# Minibinder variants against a tetracycline repressor

The target was the tetracycline repressor from Actinomycetes.

Target sequence: MTKGQAEVIQAALQVLNDQGYAGVSLRAVARQMGVRMNTVVWHVKSKKRLDELMADAIVAGVSLEGLPKHWQKRAAELARRYRRALLAYRDGASVVVGTYAAEPATLAVADALTAAFLDGGFTEQEAAWTCWCVAYLTLGLCQEEQALPRAPVAESESEHLGALHRTWPFVQDGSFDERFDYGIAKLIAR

Starting minibinder: MDDLIESFYRGDSEYSRRGRGRYSEEEVRALFKAFFDDDAFDELDFDDDEDVLWEAFLDFIERNR

This is the structural model for those sequences.
């Protein structure tokens, strides 16, 4: 990555935080930097490429240092760091969703997580697909958490539904942190 | 820049194919450098639609022939 490209990515991340993902455009980045459009396009080529570079920059916030030696704790910690990296930027999960996995930071995190599962005795298929499931759960929950606040659904709306009514106290309770930890624990159980 | 020019010349879009049928790669490179520096380029909003970019480029070529 060139110095100019890194500068464009940093400006894009500032636009992301200030205006949300909907506000990220090549023109918005050029305005943020005080440069012409051709400067931005020279470094990143396209909006699609900018999004890919932004996504990898967000995932680069996942430190691979100081990880637990025990595979299960290591997988959980990696998942938690991934969640924090996505939440570090406004709409960060929306930027990362659907990006191409061939980028360096993204591949490094995926490799570290997969390695934890292999250390845990997962088959190659189990490790690969569990890694995907960790990503899907984390991205889905982060997108939900970063969305506009939802109005609570009144309990009266569930009174005619058997299972939903019985579980209603728990449907409305629980932080995103708690539901994330619950889901990750289920995914990494042997 | 060279990657973007090559994407136009060798890409699969309708506009890329029209350019290849009419201009050599050397011609496209020279013309795109002029377009890239033109004020019309600064006014483009082509983020997720490269067809907007390539249509504007072909229009630039026709207007500056």
């Amino acid at each position: 990555m060139t110095k100019g490209q890194a500068e464009v990515i940093q400006a894009a991340l500032q636009v992301l935080n200030d205006q949300g993902y909907a506000g990220v455009s090549l023109r918005a980045v050029a305005r943020q930097m005080g440069v012409r459009m051709n400067t931005v396009v020279w470094h990143v080529k396209s909006k699609k490429r900018l999004d890919e570079l932004m996504a990898d920059a967000i995932v680069a916030g996942v430190s691979l240092e100081g990880l637990p030696k025990h595979w299960q704790k290591r997988a959980a910690e990696l998942a938690r760091r991934y969640r924090r990296a996505l939440l570090a930027y406004r709409d960060g999960a929306s930027v990362v969703v659907g990006t191409y996995a061939a980028e360096p930071a993204t591949l490094a995190v995926a490799d570290a997580l997969t390695a934890a599962f292999l250390d845990g005795g997962f088959t190659e298929q189990e490790a690969a697909w569990t890694c995907w499931c960790v990503a899907y759960l984390t991205l889905g929950l982060c997108q939900e958490e970063q969305a506009l606040p939802r109005a609570p659904v009144a309990e009266s709306e569930s009174e005619h539904l058997g299972a939903l009514h019985r579980t209603w106290p728990f449907v409305q309770d629980g932080s995103f942190d708690e539901r994330f930890d619950y889901g990750i624990a289920k995914l990494i159980a042997r | 820049m060279d990657d973007l020019i090559e994407s136009f010349y060798r890409g699969d879009s309708e506009y890329s194919r029209r350019g290849r049928g009419r201009y050599s790669e050397e011609e496209v490179r020279a013309l795109f450098k002029a377009f890239f520096d033109d004020d019309a380029f600064d006014e483009l909003d082509f983020d997720d639609d490269e067809d907007v970019l390539w249509e504007a480029f072909l229009d630039f070529i026709e207007r500056n022939r």

Every structure and binding outcome here was computed, and none was measured.

## D3->N

Let's begin in the binder's first helix, where D3 rested against target K45. The mutation D3->N kept the size but removed the charge. Relative to the starting design, it seemed to leave predicted complex formation about unchanged. N3 had no lasting target contact, while binder D48 picked up target S46. The charge probably contributed little, and the starting design remained the parent sequence.

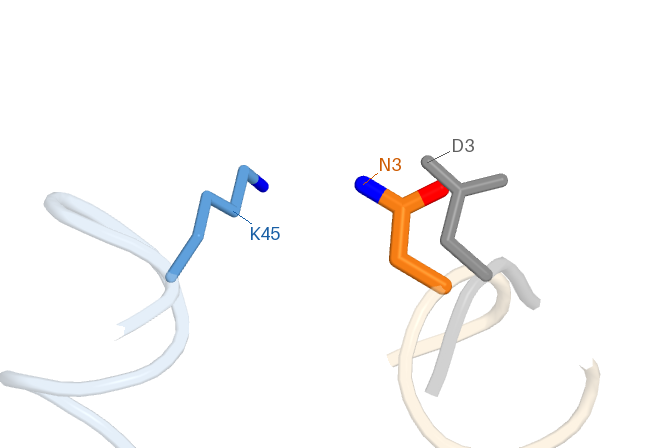
D3->N near target K45, with the old binder overlaid on the new pose, the old side chain gray, the new one orange and the target blue. These views use one predicted model apiece and draw its polar contacts as dashes; some don't hold up in repeat predictions, and the text doesn't count them.

## F36->W

In helix 3, binder F36 lay against target N38, V41 and W42, with a backbone hydrogen bond to N38. Basically, F36->W pushed predicted binding upward. W36 kept all those contacts, and binder E43 gained a salt bridge to target R27. The larger ring may have covered this mostly hydrophobic patch more fully. This variant became the parent sequence.

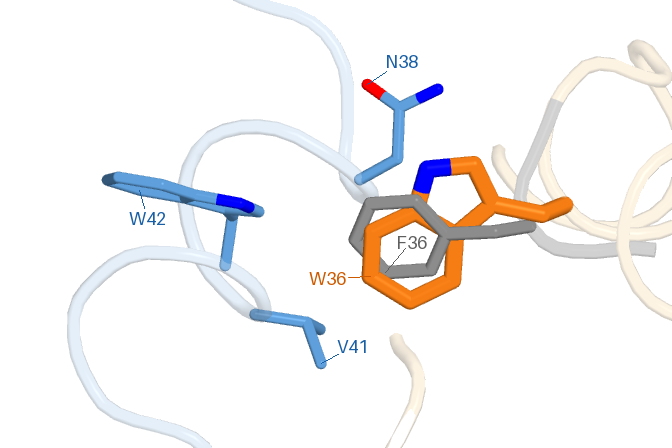
F36->W beside target N38, V41 and W42.

## D37->H/D42->W

Here two binder aspartates changed together. D37, in helix 3, hydrogen-bonded to target R36 and N38. D42, in helix 4, formed a salt bridge with target R36 and a hydrogen bond to the M37 backbone. The modelled interaction between the target and the D37->H/D42->W variant suffered badly. No reliable pose emerged, and the parent sequence stayed. Bulky rings in place of small acids plausibly disrupted this polar network, though neither mutation was tested alone.

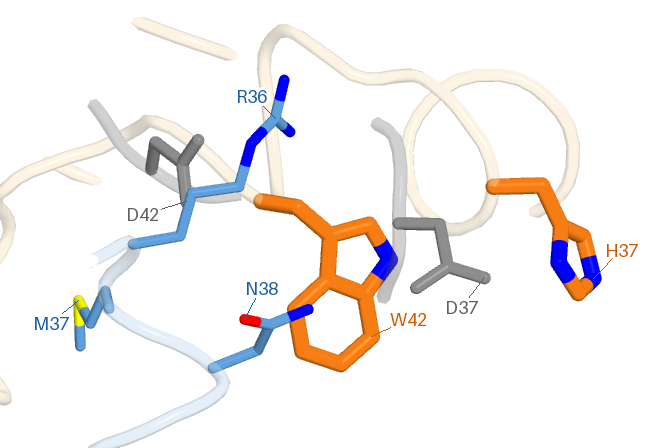
D37->H/D42->W with target R36, M37 and N38.

## W36->Q

Back at binder W36, whose ring covered target N38, V41 and W42, W36->Q was evaluated for its effect on binding, and the computed call was unfavorable. Q36 held the backbone hydrogen bond to N38 but lost the packing, and binder D38 lost a backbone hydrogen bond to target R36. That suggests the aromatic surface mattered, so W36 was kept.

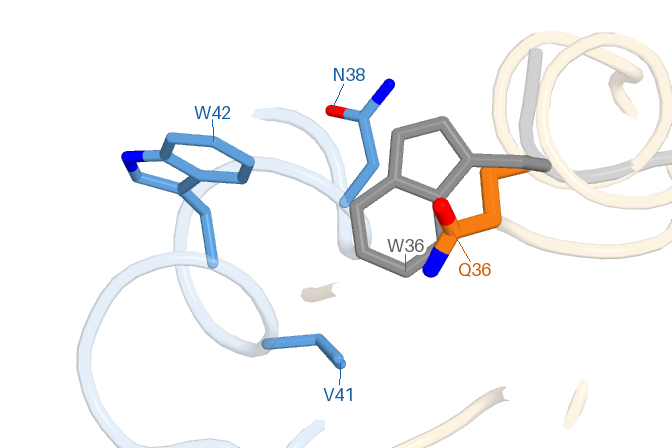
W36->Q next to target N38, V41 and W42.

## D48->N

Binder D48, in a loop, leaned on target K47 and K48 and hydrogen-bonded to their backbone. Relative to the parent sequence, D48->N seemed to make little difference to predicted complex formation. Yet N48 had no persistent contact, and binder D37 lost its hydrogen bond to target N38. The contacts don't explain why those losses cost so little. The mutation was not carried forward.

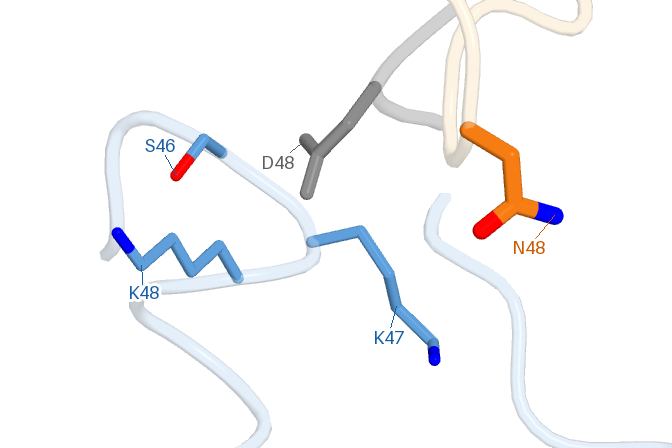
D48->N alongside target S46, K47 and K48.

## W36->Y/D47->T

This variant altered both binder W36, on target N38, V41 and W42, and binder D47, a loop residue that touched target S25 and K47 and hydrogen-bonded to the L26 backbone. Basically, W36->Y/D47->T pushed predicted binding sharply downward. The binder could not be placed with confidence, and both mutations were dropped. A smaller, more polar ring, a lost carboxylate, or both could have been responsible.

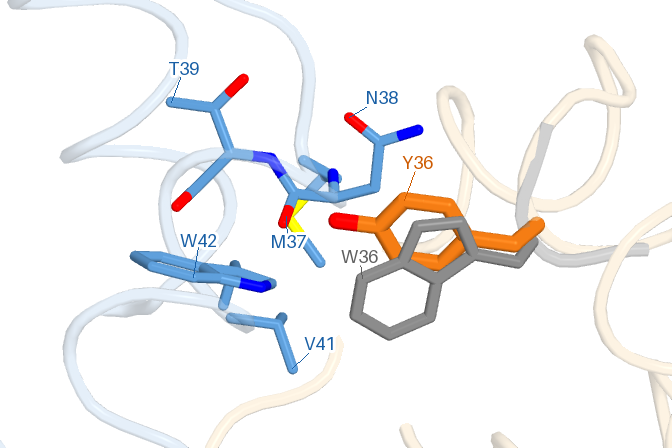
W36->Y, overlaid on the earlier design's pose, with target M37, N38, T39, V41 and W42.

## D39->P

In helix 4, binder D39 made a salt bridge with target R36. The predicted interaction between the target and the D39->P variant was essentially unaffected. P39 only grazed R36. Elsewhere, binder M1 met target W42, and binder D42 and E43 gained backbone hydrogen bonds to target R27, while E43's salt bridge and hydrogen bonds from binder D37 and D48 were lost. Perhaps gains and losses balanced. The parent sequence kept D39.

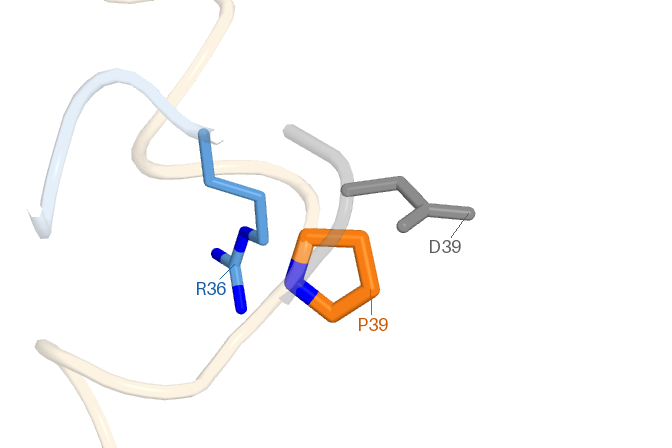
D39->P near target R36.

## D39->N/D48->N

Now take those two binder acids together, D39 paired with target R36 and D48 against target K47 and K48. D39->N/D48->N was evaluated for binding, and the computed call was strongly unfavorable. It gave no dependable pose and was set aside. Each position had tolerated losing its charge alone, so losing both may have removed too much attraction to this basic surface. However, D39->N was never tried by itself.

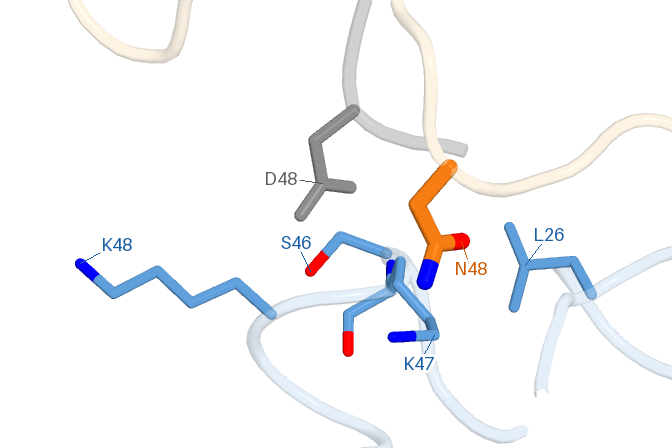
D48->N, overlaid on the earlier design's pose, with target L26, S46, K47 and K48.

## D47->E

Binder D47 sat against target S25 and K47, bonded to the L26 backbone. D47->E kept the charge and added a methylene. Relative to the parent sequence, it seemed to strongly disfavor predicted complex formation. With no trustworthy pose, we can only infer that the longer side chain put its carboxylate out of position for that hydrogen bond. D47 stayed.

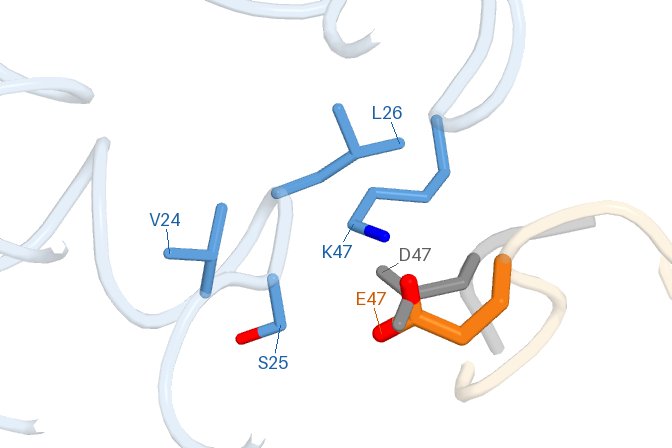
D47->E among target V24, S25, L26 and K47.

## F41->M

Binder F41, in helix 4, nestled against target M37, N38 and V41. Basically, F41->M pushed expected binding far downward. No convincing complex was found, and F41 was retained. Methionine is hydrophobic too, but it is flexible, so the site probably depended on the shape of the flat, rigid phenyl ring.

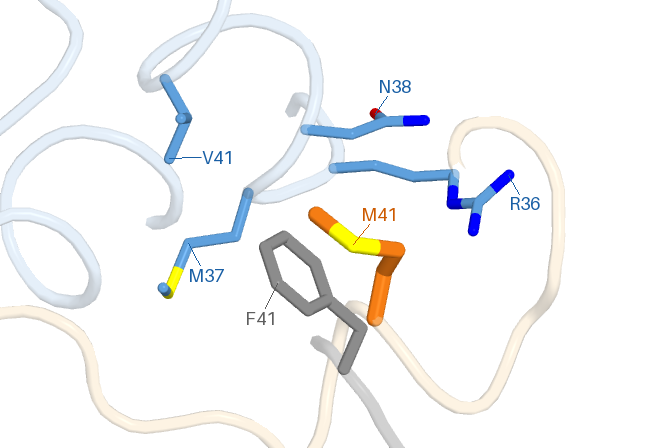
F41->M with target R36, M37, N38 and V41.

## D3->F

Returning to helix 1, binder D3 only brushed target K45 in the parent sequence. The modelled interaction between the target and the D3->F variant benefited. F3 settled against target V41 and K45, and binder D48 gained contact with target S46. Since asparagine had changed little here, the gain likely came from the ring meeting valine and the lysine's hydrocarbon stem, more than from removing the charge. The parent sequence now carried F3 and W36.

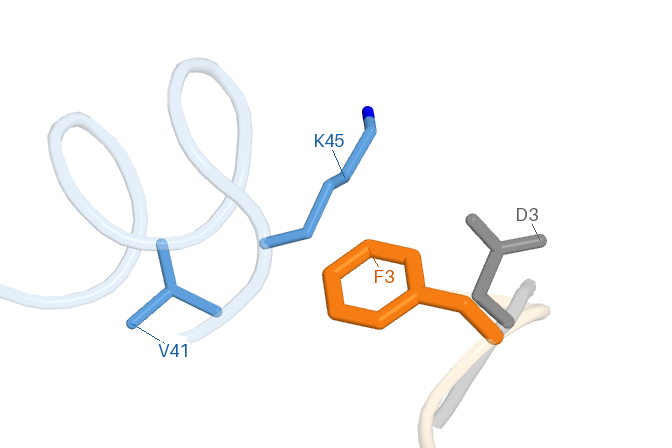
D3->F beside target V41 and K45.

## F41->W

What about a larger ring at binder F41, against target M37, N38 and V41? F41->W was evaluated for binding, and the predicted effect was heavily unfavorable. The binder's placement was uncertain, and the parent sequence stood. Tryptophan may have been too bulky, which, together with the methionine result, suggests a site closely fitted to phenylalanine.

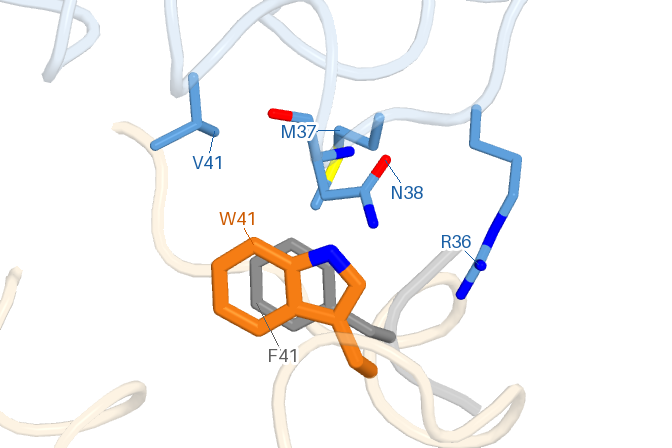
F41->W with target R36, M37, N38 and V41.

## S7->F/L53->F

Neither binder S7, in helix 1, nor L53, in helix 5, consistently touched the target. Relative to the parent sequence, S7->F/L53->F seemed to greatly disfavor modelled complex formation. There was no reliable pose, and the pair was discarded. Interface contacts don't account for this, though one or both rings might have disturbed the binder's own fold.

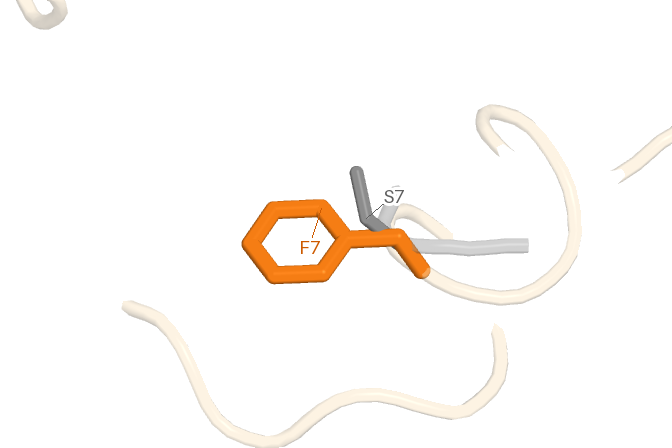
S7->F, overlaid on the earlier design's pose, with no target residue near enough to draw.

## L44->E

Binder L44, in a loop, made only glancing contact with target R27 and M37. Basically, L44->E drove predicted binding steeply downward. No well-defined complex emerged, so L44 stayed. You might expect an acid to suit a nearby arginine, but the leucine may have supported the binding loop through hydrophobic packing that glutamate could not supply.

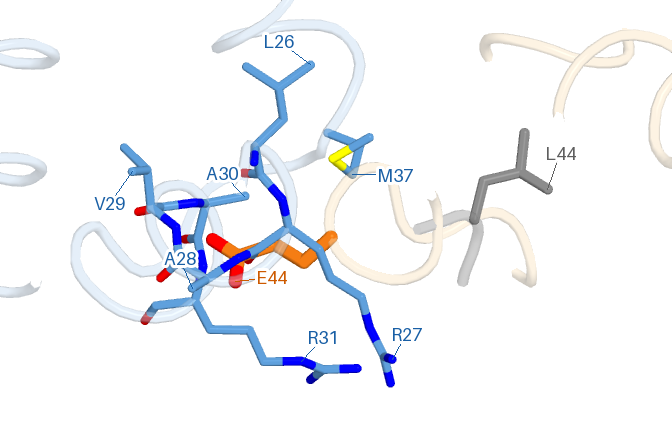
L44->E, overlaid on the earlier design's pose, with target L26 through R31 and M37.

## G19->V/F46->Y

Binder G19, in helix 2, had no regular target contact, while F46, in a loop, rested on target M37. The predicted interaction between the target and the G19->V/F46->Y variant benefited. V19 still lacked a stable contact, and Y46 stayed on M37. Binder D39 regained its salt bridge to target R36, while binder D38 lost its backbone hydrogen bond to R36 and E43 its salt bridge to target R27. Replacing glycine may have steadied the helix, or tyrosine may have suited a partly exposed site, but neither mutation was isolated. Both were kept.

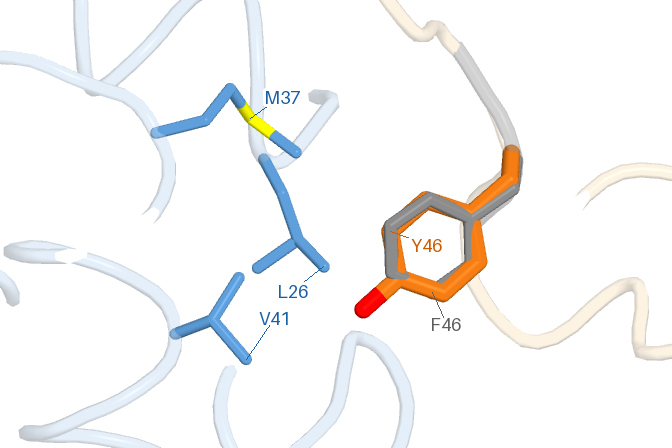
F46->Y near target L26, M37 and V41.

## D3->F/G19->V/F36->W/F46->Y

The best design overall carried these four mutations. It ranked far above the start in predicted binding, with a confidently modelled interface.

Final sequence: MDFLIESFYRGDSEYSRRVRGRYSEEEVRALFKAFWDDDAFDELDYDDDEDVLWEAFLDFIERNR

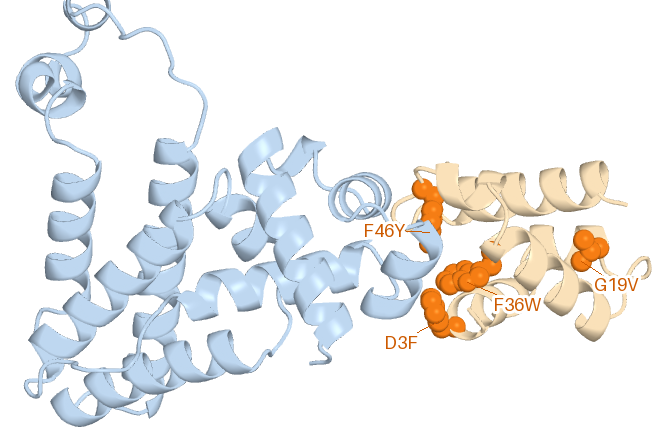
The whole final complex, with the target pale blue, the binder pale orange and the side chains that differ from the start as orange spheres.

So what does this target want from a binder? The predictions favored aromatic side chains over the target patch around M37, V41 and W42. On the binder, that meant tryptophan at 36 and phenylalanine at 3 and 41, with another ring at 46, where tyrosine was favored together with V19.

Around that patch, they favored acids facing the target's basic residues and backbone. Binder D47 reached the target L26 backbone, and even glutamate was a poor substitute. Binder D37 and D42 engaged target R36 through N38, although they were only tested jointly. Binder D39 and D48 each tolerated a neutral replacement, but the predictions argue for keeping at least one acidic.

They also argue against glutamine at binder position 36, a flexible or larger side chain at 41, an acid at 44, and paired phenylalanines at 7 and 53. As those last cases showed, a residue with little or no target contact was not necessarily free to change.